Shaping a nanobody against a Clostridium phage-related protein

A proline set in a helix is the most distinctive residue of this binding site. Its ring offers a rigid, nonpolar surface among neighbours that range from alanines to a charged glutamate. The target is a phage-related protein from Clostridium, and the binder is a nanobody of 115 residues. All structures and binding changes here are computed, not measured, and reflect how a model rates each variant's interface.

Target sequence: MNKLSTVLQPTGVEVSRLNYAGTADPYIVWFIYNENGEAFAENVEIETGYYIQVDIYTKGDFTSLYKQVLELMTAAGYYRTFTTETYEADTKLNHKIIRFKYVESSQN

Starting nanobody: QLQLVESGGGLVQAGGSMRLSCAASRNIRNYYMGWHRQAPGKQRELVAKIILSIISYADSVKGRFTISRDNTKNTVYLQMNSLKVEDTAVYYCAALDMRTMETYWGQGTQVTVSS

Backbone model:
């Protein structure tokens, strides 16, 4: 299962992990870019951080979709750590880049 | 864990209105809440869904039904106007926990629309 596809389903937008080869506009791609220990007790990892990037691509305006992504990810327990935006000249798409963090217990 | 209790169902004449309520046993702000219905001999179908600022409706109820919620009362509502005989069904409240992906269902409330 791809949990973020379910979390972002209410947007009604195509959501893919790692890459997208289709023709939808807008579309969302996501991936984990880092996974680290966040807290330790007696040299044992007790919390793990998952670092997620969510990319919005569109020829149009992404403002409304960005707000929906923020709302849905926050409801699912992720919080934004960083966002920026750029233009992809090769594909002629506007690109909103959003990074999230999710921390969970590593015990057992 | 999450308990959902529907109320407000009953008998209503076609063209009439009815409001269903779904009381949750805990805070529902981070739940994807919805109403489904099942008519006799038919499959359960989605009627309306709400999470945060995002609302959607089945085509068959658009313009007639309104979903809303009150987070301070942990309650979701379905306002049903201009009711038709084909709206007759058992209406179920559902909640999807966005953190765990677990779905919780109520026991349902009967809505009967007479001509």
């Amino acid at each position: 299962m791809n949990k973020l596809s379910t979390v972002l389903q209410p947007t009604g937008v195509e959501v893919s992990r790692l890459n997208y080869a289709g023709t939808a506009d807008p579309y969302i791609v996501w991936f984990i870019y880092n996974e680290n220990g966040e807290a330790f007790a007696e040299n044992v990892e007790i919390e793990t951080g998952y670092y997620i990037q969510v990319d919005i691509y569109t020829k149009g305006d992404f403002t409304s979709l960005y707000k929906q992504v923020l709302e849905l990810m926050t409801a699912a327990g992720y919080y934004r750590t960083f966002t920026t935006e750029t233009y992809e000249a090769d594909t002629k798409l506007n690109h909103k880049i959003i990074r999230f963090k999710y921390v969970e217990s590593s015990q057992n | 864990q999450l308990q959902l209790v529907e109320s407000g169902g009953g008998l209503v004449q076609a063209g009439g209105s009815m409001r269903l309520s779904c009381a949750a046993s805990r805070n529902i702000r981070n739940y994807y809440m919805g109403w489904h219905r099942q008519a006799p001999g038919k499959q359960r179908e989605l009627v309306a869904k709400i999470i945060l600022s995002i609302i959607s409706y089945a085509d068959s109820v658009k313009g007639r039904f309104t979903i809303s919620r009150d987070n301070t009362k942990n309650t979701v509502y379905l306002q049903m106007n201009s009711l038709k005989v084909e709206d007759t069904a058992v209406y179920y409240c559902a909640a999807l926990d966005m953190r765990t992906m677990e779905t919780y269902w109520g026991q349902g409330t009967q809505v009967t629309v007479s001509s």

Numbering runs sequentially along each chain and follows no antibody scheme. All of the nanobody's binding loops, the CDRs, meet the target's helices. In CDR1, Asn30 rests on the target's Ala75 and Tyr32 on Pro10. CDR2 covers the target's Pro10, Gln68, Glu71 and Leu72, while CDR3 reaches Lys3, Thr6, Val7, Ala75 and Ala76. Each candidate is made from the working design, the best sequence so far, and compared with it.

The first candidate changes isoleucine 51 to tryptophan, in CDR2, where the isoleucine lies against the target's Pro10 and Leu72. The computed result is weaker binding. The model cannot place this variant with confidence, so its contacts are unknown, but the large indole ring plausibly needs more room than this spot offers.

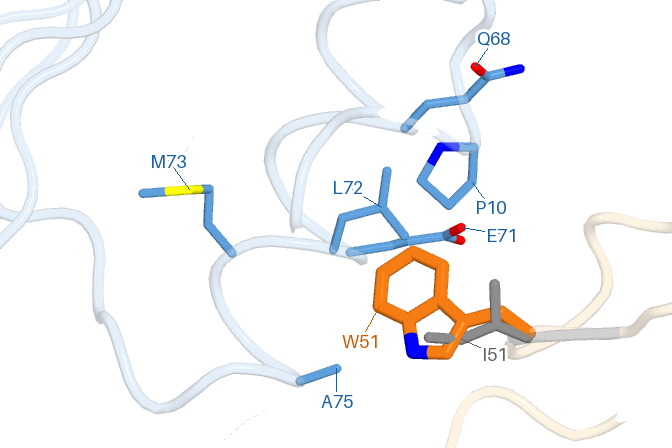
Isoleucine 51 to tryptophan is overlaid on the earlier pose, with the old side chain gray, the new one orange and target residues, including Pro10 and Leu72, blue. Here and below, any dashes link polar atoms that lie close in one sampled model; the text counts only contacts that most of the models share.

In CDR3, a candidate changes arginine 99 to tyrosine. The arginine touches the target's Ala76 and makes a backbone hydrogen bond to Lys3. What this mutation does to predicted binding is weaken it. No reliable pose emerges. A backbone bond does not demand a particular side chain, though a stiff ring might disturb the loop that presents it.

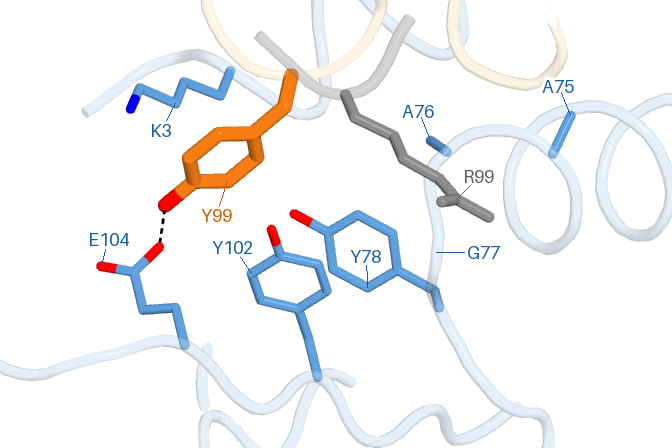
Arginine 99 to tyrosine is shown near the target's Lys3, Ala76 and Gly77.

Further along CDR3 comes methionine 101 to phenylalanine, at a residue that contacts the target's Lys3, Thr6 and Val7. Versus the working design, this variant is probably the weaker binder. Its placement is uncertain, and one possibility is that a broad, flat ring fits this helix less well than an aliphatic chain.

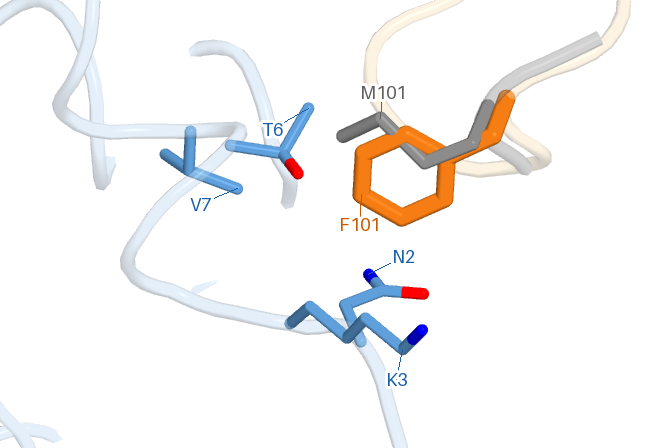
Methionine 101 to phenylalanine is shown with the target's Lys3, Thr6 and Val7.

In CDR1, tyrosine 32 to phenylalanine removes the hydroxyl from a side chain that leans on the target's Pro10. As a result, predicted affinity decreases. There is no dependable structure to inspect, but since the ring is retained, the polar tip appears to matter.

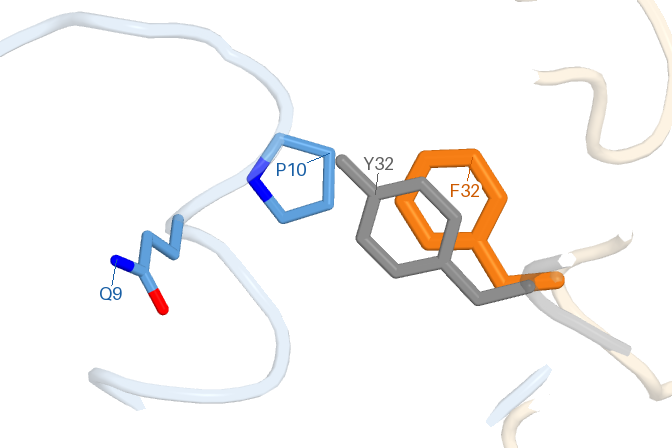
Tyrosine 32 to phenylalanine is shown beside the target's Gln9 and Pro10.

Isoleucine 51 to phenylalanine puts a single ring where the branched chain meets the target's Pro10 and Leu72. The calculation gives weaker binding and no settled arrangement of the complex. Together with the tryptophan result, this suggests that aromatic bulk is unwelcome here, however hydrophobic it is.

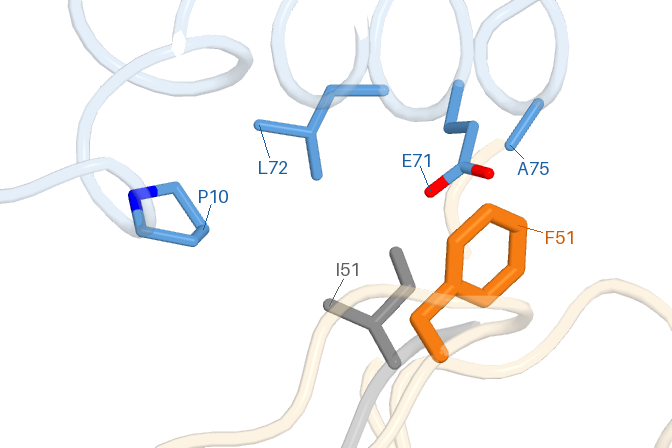
Isoleucine 51 to phenylalanine appears among the target's Pro10, Glu71, Leu72 and Ala75.

Also in CDR2, isoleucine 54 to arginine replaces a residue nestled against the target's Pro10, Gln68 and Leu72. Its expected effect is to weaken binding. The pose is unresolved, but a charge brought against proline and leucine would probably give up water without finding a partner.

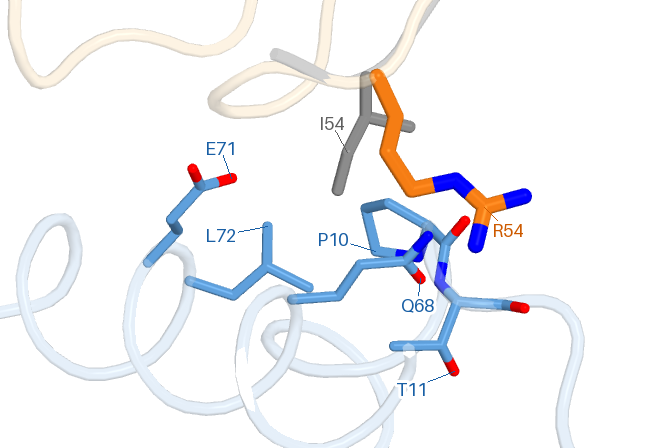
Isoleucine 54 to arginine is overlaid on the earlier pose near the target's Pro10, Gln68 and Leu72.

Arginine 99 to asparagine shortens and neutralizes the residue that meets the target's Lys3 and Ala76. Against the working design, this candidate is predicted to be the weaker binder. The model offers no trustworthy contacts, although the result hints that polarity alone cannot stand in for arginine's length or charge.

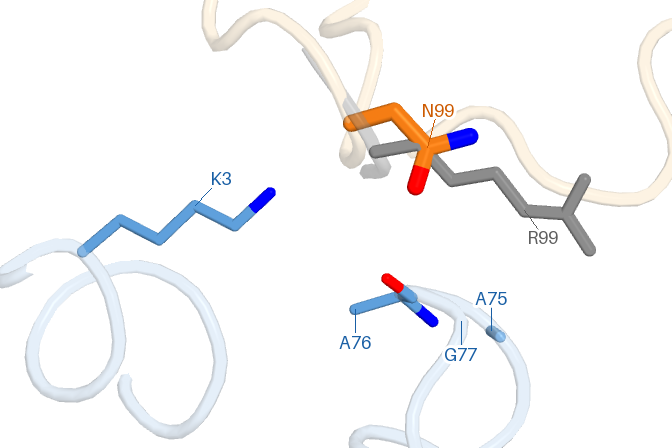
Arginine 99 to asparagine is shown with the target's Lys3, Ala75, Ala76 and Gly77.

Its CDR3 neighbour spans the target's Val7, Ala75 and Ala76, and the mutation here is methionine 98 to tryptophan. Modelled affinity falls as a result, and the nanobody has no well-defined position. Methionine can bend to follow small nonpolar side chains, which a rigid indole may be unable to do.

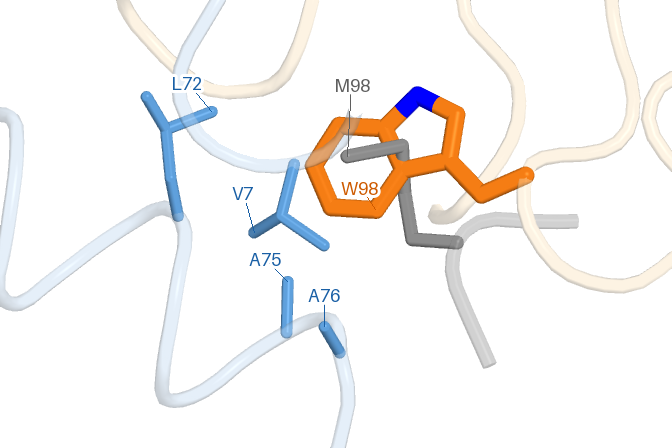
Methionine 98 to tryptophan appears with the target's Val7, Leu72, Ala75 and Ala76.

Arginine 99 to phenylalanine places a wholly nonpolar side chain at the contact with the target's Lys3 and Ala76. Weaker binding is computed, again without a reliable pose. Tyrosine, asparagine and phenylalanine all lack both the long flexible chain and the positive charge, so these candidates cannot tell us which feature counts.

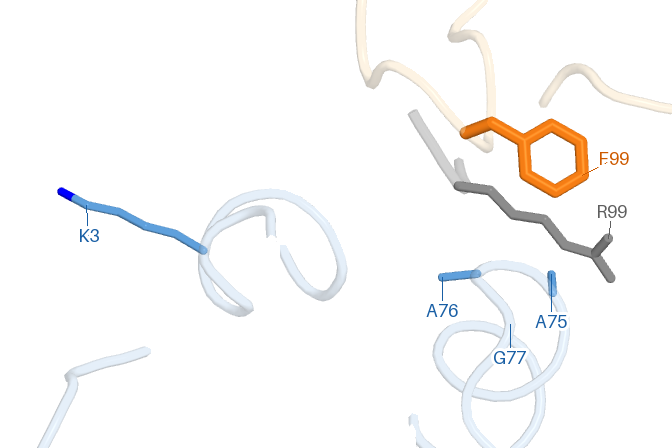
Arginine 99 to phenylalanine is shown beside the target's Lys3, Ala75, Ala76 and Gly77.

In CDR2, serine 53 to glycine removes the side chain of a residue that hydrogen bonds to the target's Glu71. What this does, in the prediction, is weaken binding. The geometry is uncertain, and either the missing hydroxyl or glycine's looser backbone could be responsible. The starting sequence is still the working design.

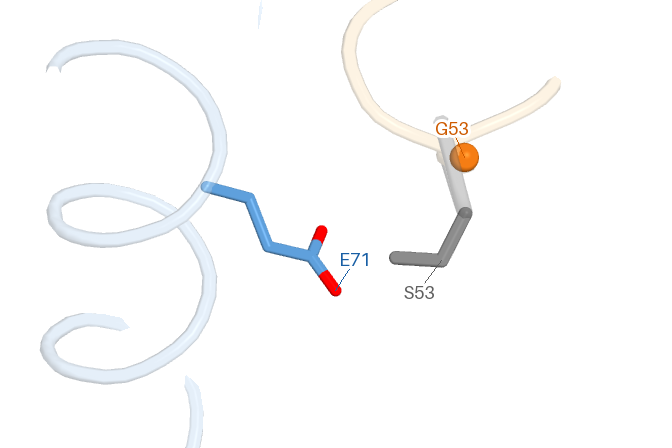
Serine 53 to glycine is overlaid on the earlier pose beside the target's Glu71.

Next door, leucine 52 to arginine alters a residue that lies against the same Glu71. Versus the working design, this variant is probably the stronger binder, and it is carried forward. Arg52 still rests on the glutamate. A positive side chain plausibly suits an acidic neighbour better than leucine does, although the modelled contact is packing and no salt bridge is identified.

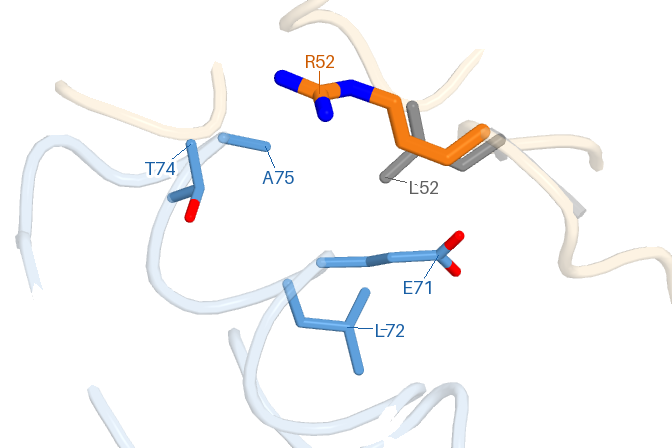
Leucine 52 to arginine is shown with the target's Glu71, Leu72, Thr74 and Ala75.

With Arg52 in place, the next mutation is methionine 101 to leucine. In this background the methionine touches only the target's Thr6. As a result of the change, predicted affinity increases greatly, and Leu101 joins the working design. The leucine reaches Lys3 as well as Thr6. Its compact branched shape may fit their carbon atoms more snugly, and it has less flexibility to surrender on binding.

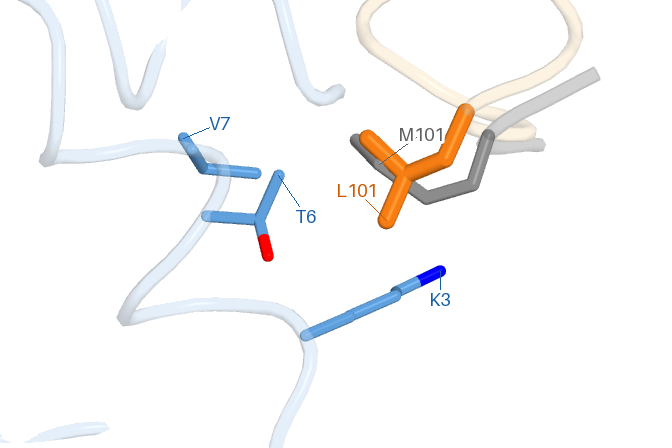
Methionine 101 to leucine appears beside the target's Lys3, Thr6 and Val7.

Tyrosine 32 to valine exchanges the ring on the target's Pro10 for a short nonpolar branch. The computed outcome is much weaker binding, with no convincing placement of the nanobody. Valine gives up reach and, like phenylalanine, has no polar end, which may be their shared problem.

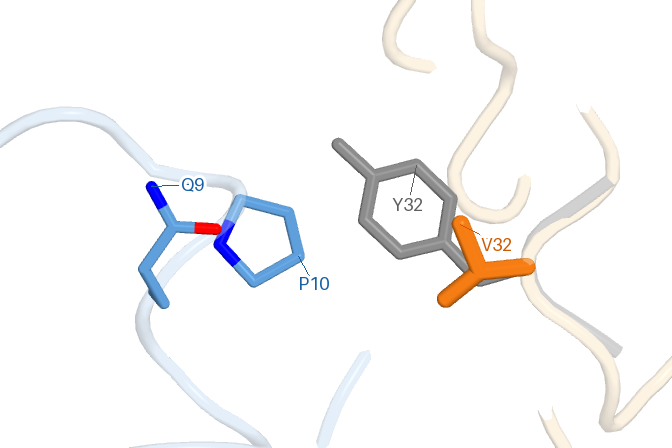
Tyrosine 32 to valine is overlaid on the earlier pose near the target's Gln9 and Pro10.

Leucine 101 to serine puts a small polar residue where leucine covers the target's Lys3 and Thr6. Its predicted effect is to weaken binding sharply. Ser101 forms a hydrogen bond to the target's Asn2, but the packing disappears, as does the backbone bond from the nanobody's Arg99 to Lys3. A new hydrogen bond apparently cannot repay the loss of a side chain that helps seat the loop.

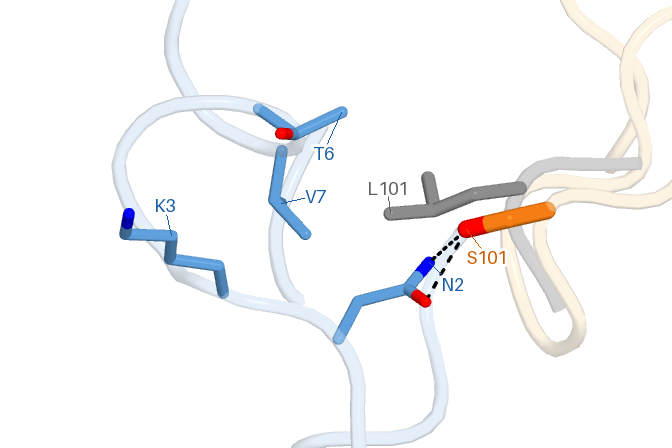
Leucine 101 to serine is shown with the target's Asn2, Lys3, Thr6 and Val7.

Leucine 101 to phenylalanine enlarges the side chain at that same contact with Lys3 and Thr6. Compared with the working design, this is probably a far weaker binder, and its pose is in doubt. Phenylalanine has now fallen behind both methionine and leucine, which points to a need for a medium-sized aliphatic shape.

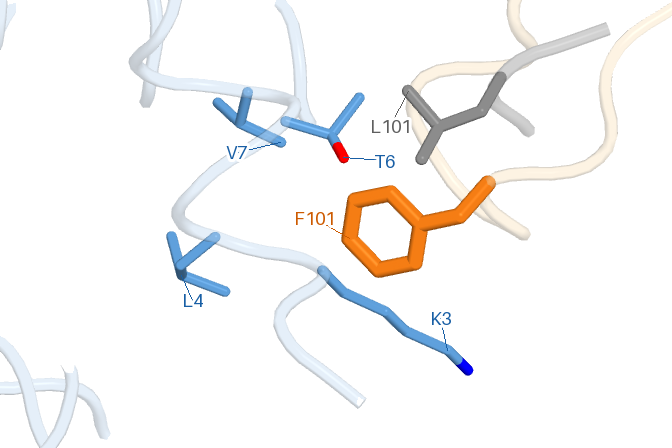
Leucine 101 to phenylalanine appears with the target's Lys3, Leu4, Thr6 and Val7.

Tyrosine 32 to phenylalanine returns, now alongside Arg52 and Leu101, with the tyrosine still on the target's Pro10. Expected affinity drops steeply as a result. Phe32 keeps the proline contact, but the nanobody shifts and its Ile51 loses touch with Pro10. The hydroxyl may therefore help set the orientation of the binder, though the contacts do not show how.

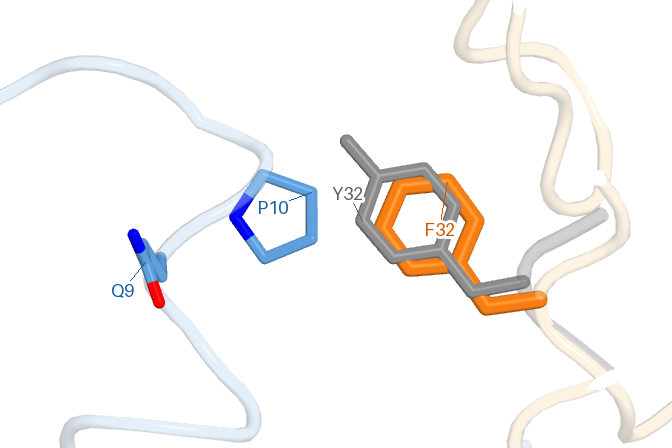
Tyrosine 32 to phenylalanine is drawn with the target's Gln9 and Pro10.

Isoleucine 51 to valine trims a carbon from the side chain that meets the target's Pro10 and Leu72. Computed binding is about unaltered, and the working design keeps isoleucine. Val51 touches the same residues, so this position seems to tolerate a slightly smaller branched chain more readily than a ring.

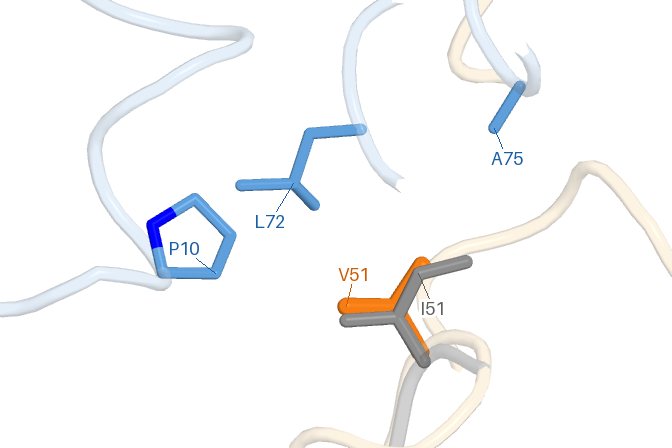
Isoleucine 51 to valine is shown among the target's Pro10, Leu72 and Ala75.

Tyrosine 32 to glutamine replaces the ring against the target's Pro10 with a flexible chain ending in an amide. What this mutation does to predicted binding is strengthen it, and it is kept. Gln32 only grazes Pro10, while the nanobody's Lys49, in CDR2, gains a hydrogen bond to the target's Gln9. Glutamine shares with tyrosine the polar end that phenylalanine and valine lack, and its slimmer shape may allow that neighbouring bond to form.

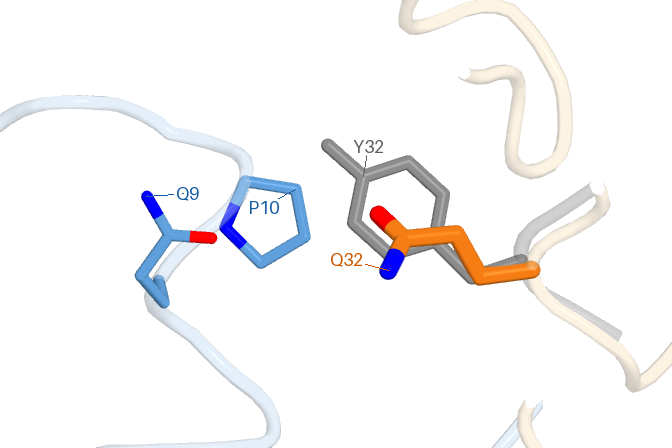
Tyrosine 32 to glutamine is shown beside the target's Gln9 and Pro10.

The best design overall combines leucine 52 to arginine, methionine 101 to leucine and tyrosine 32 to glutamine. It is predicted to bind far better than the start, and its interface is modelled with confidence.

Final nanobody: QLQLVESGGGLVQAGGSMRLSCAASRNIRNYQMGWHRQAPGKQRELVAKIIRSIISYADSVKGRFTISRDNTKNTVYLQMNSLKVEDTAVYYCAALDMRTLETYWGQGTQVTVSS

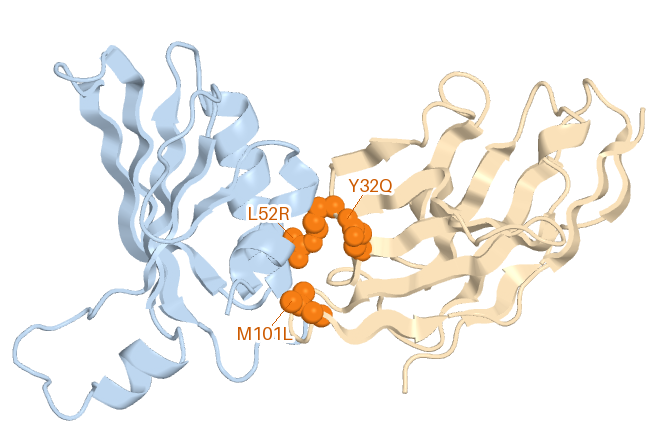
The whole final complex is shown with the target pale blue, the nanobody pale orange and the side chains that differ from the start as orange spheres.

Against this target, the predictions favor aliphatic side chains of moderate size on the helical surface. Nanobody position 51 takes isoleucine or valine against the target's Pro10 and Leu72, with Ile54 alongside, and Met98 lies across the target's Val7 and Ala75. Leucine at 101, on the target's Lys3 and Thr6, brings the largest predicted gain.

Around that core they favor polar residues. Arg52 and Ser53 face the target's Glu71, Arg99 holds its backbone bond to the target's Lys3, and Asn30 remains on the target's Ala75. Position 32 does best with a polar end, particularly glutamine, which comes with the bond from the nanobody's Lys49 to the target's Gln9. The substitutions to avoid, as far as these predictions go, are aromatic rings at 51, 98, 99 and 101, arginine at 54, nonpolar side chains at 32, and shortening to glycine at 53, asparagine at 99 or serine at 101.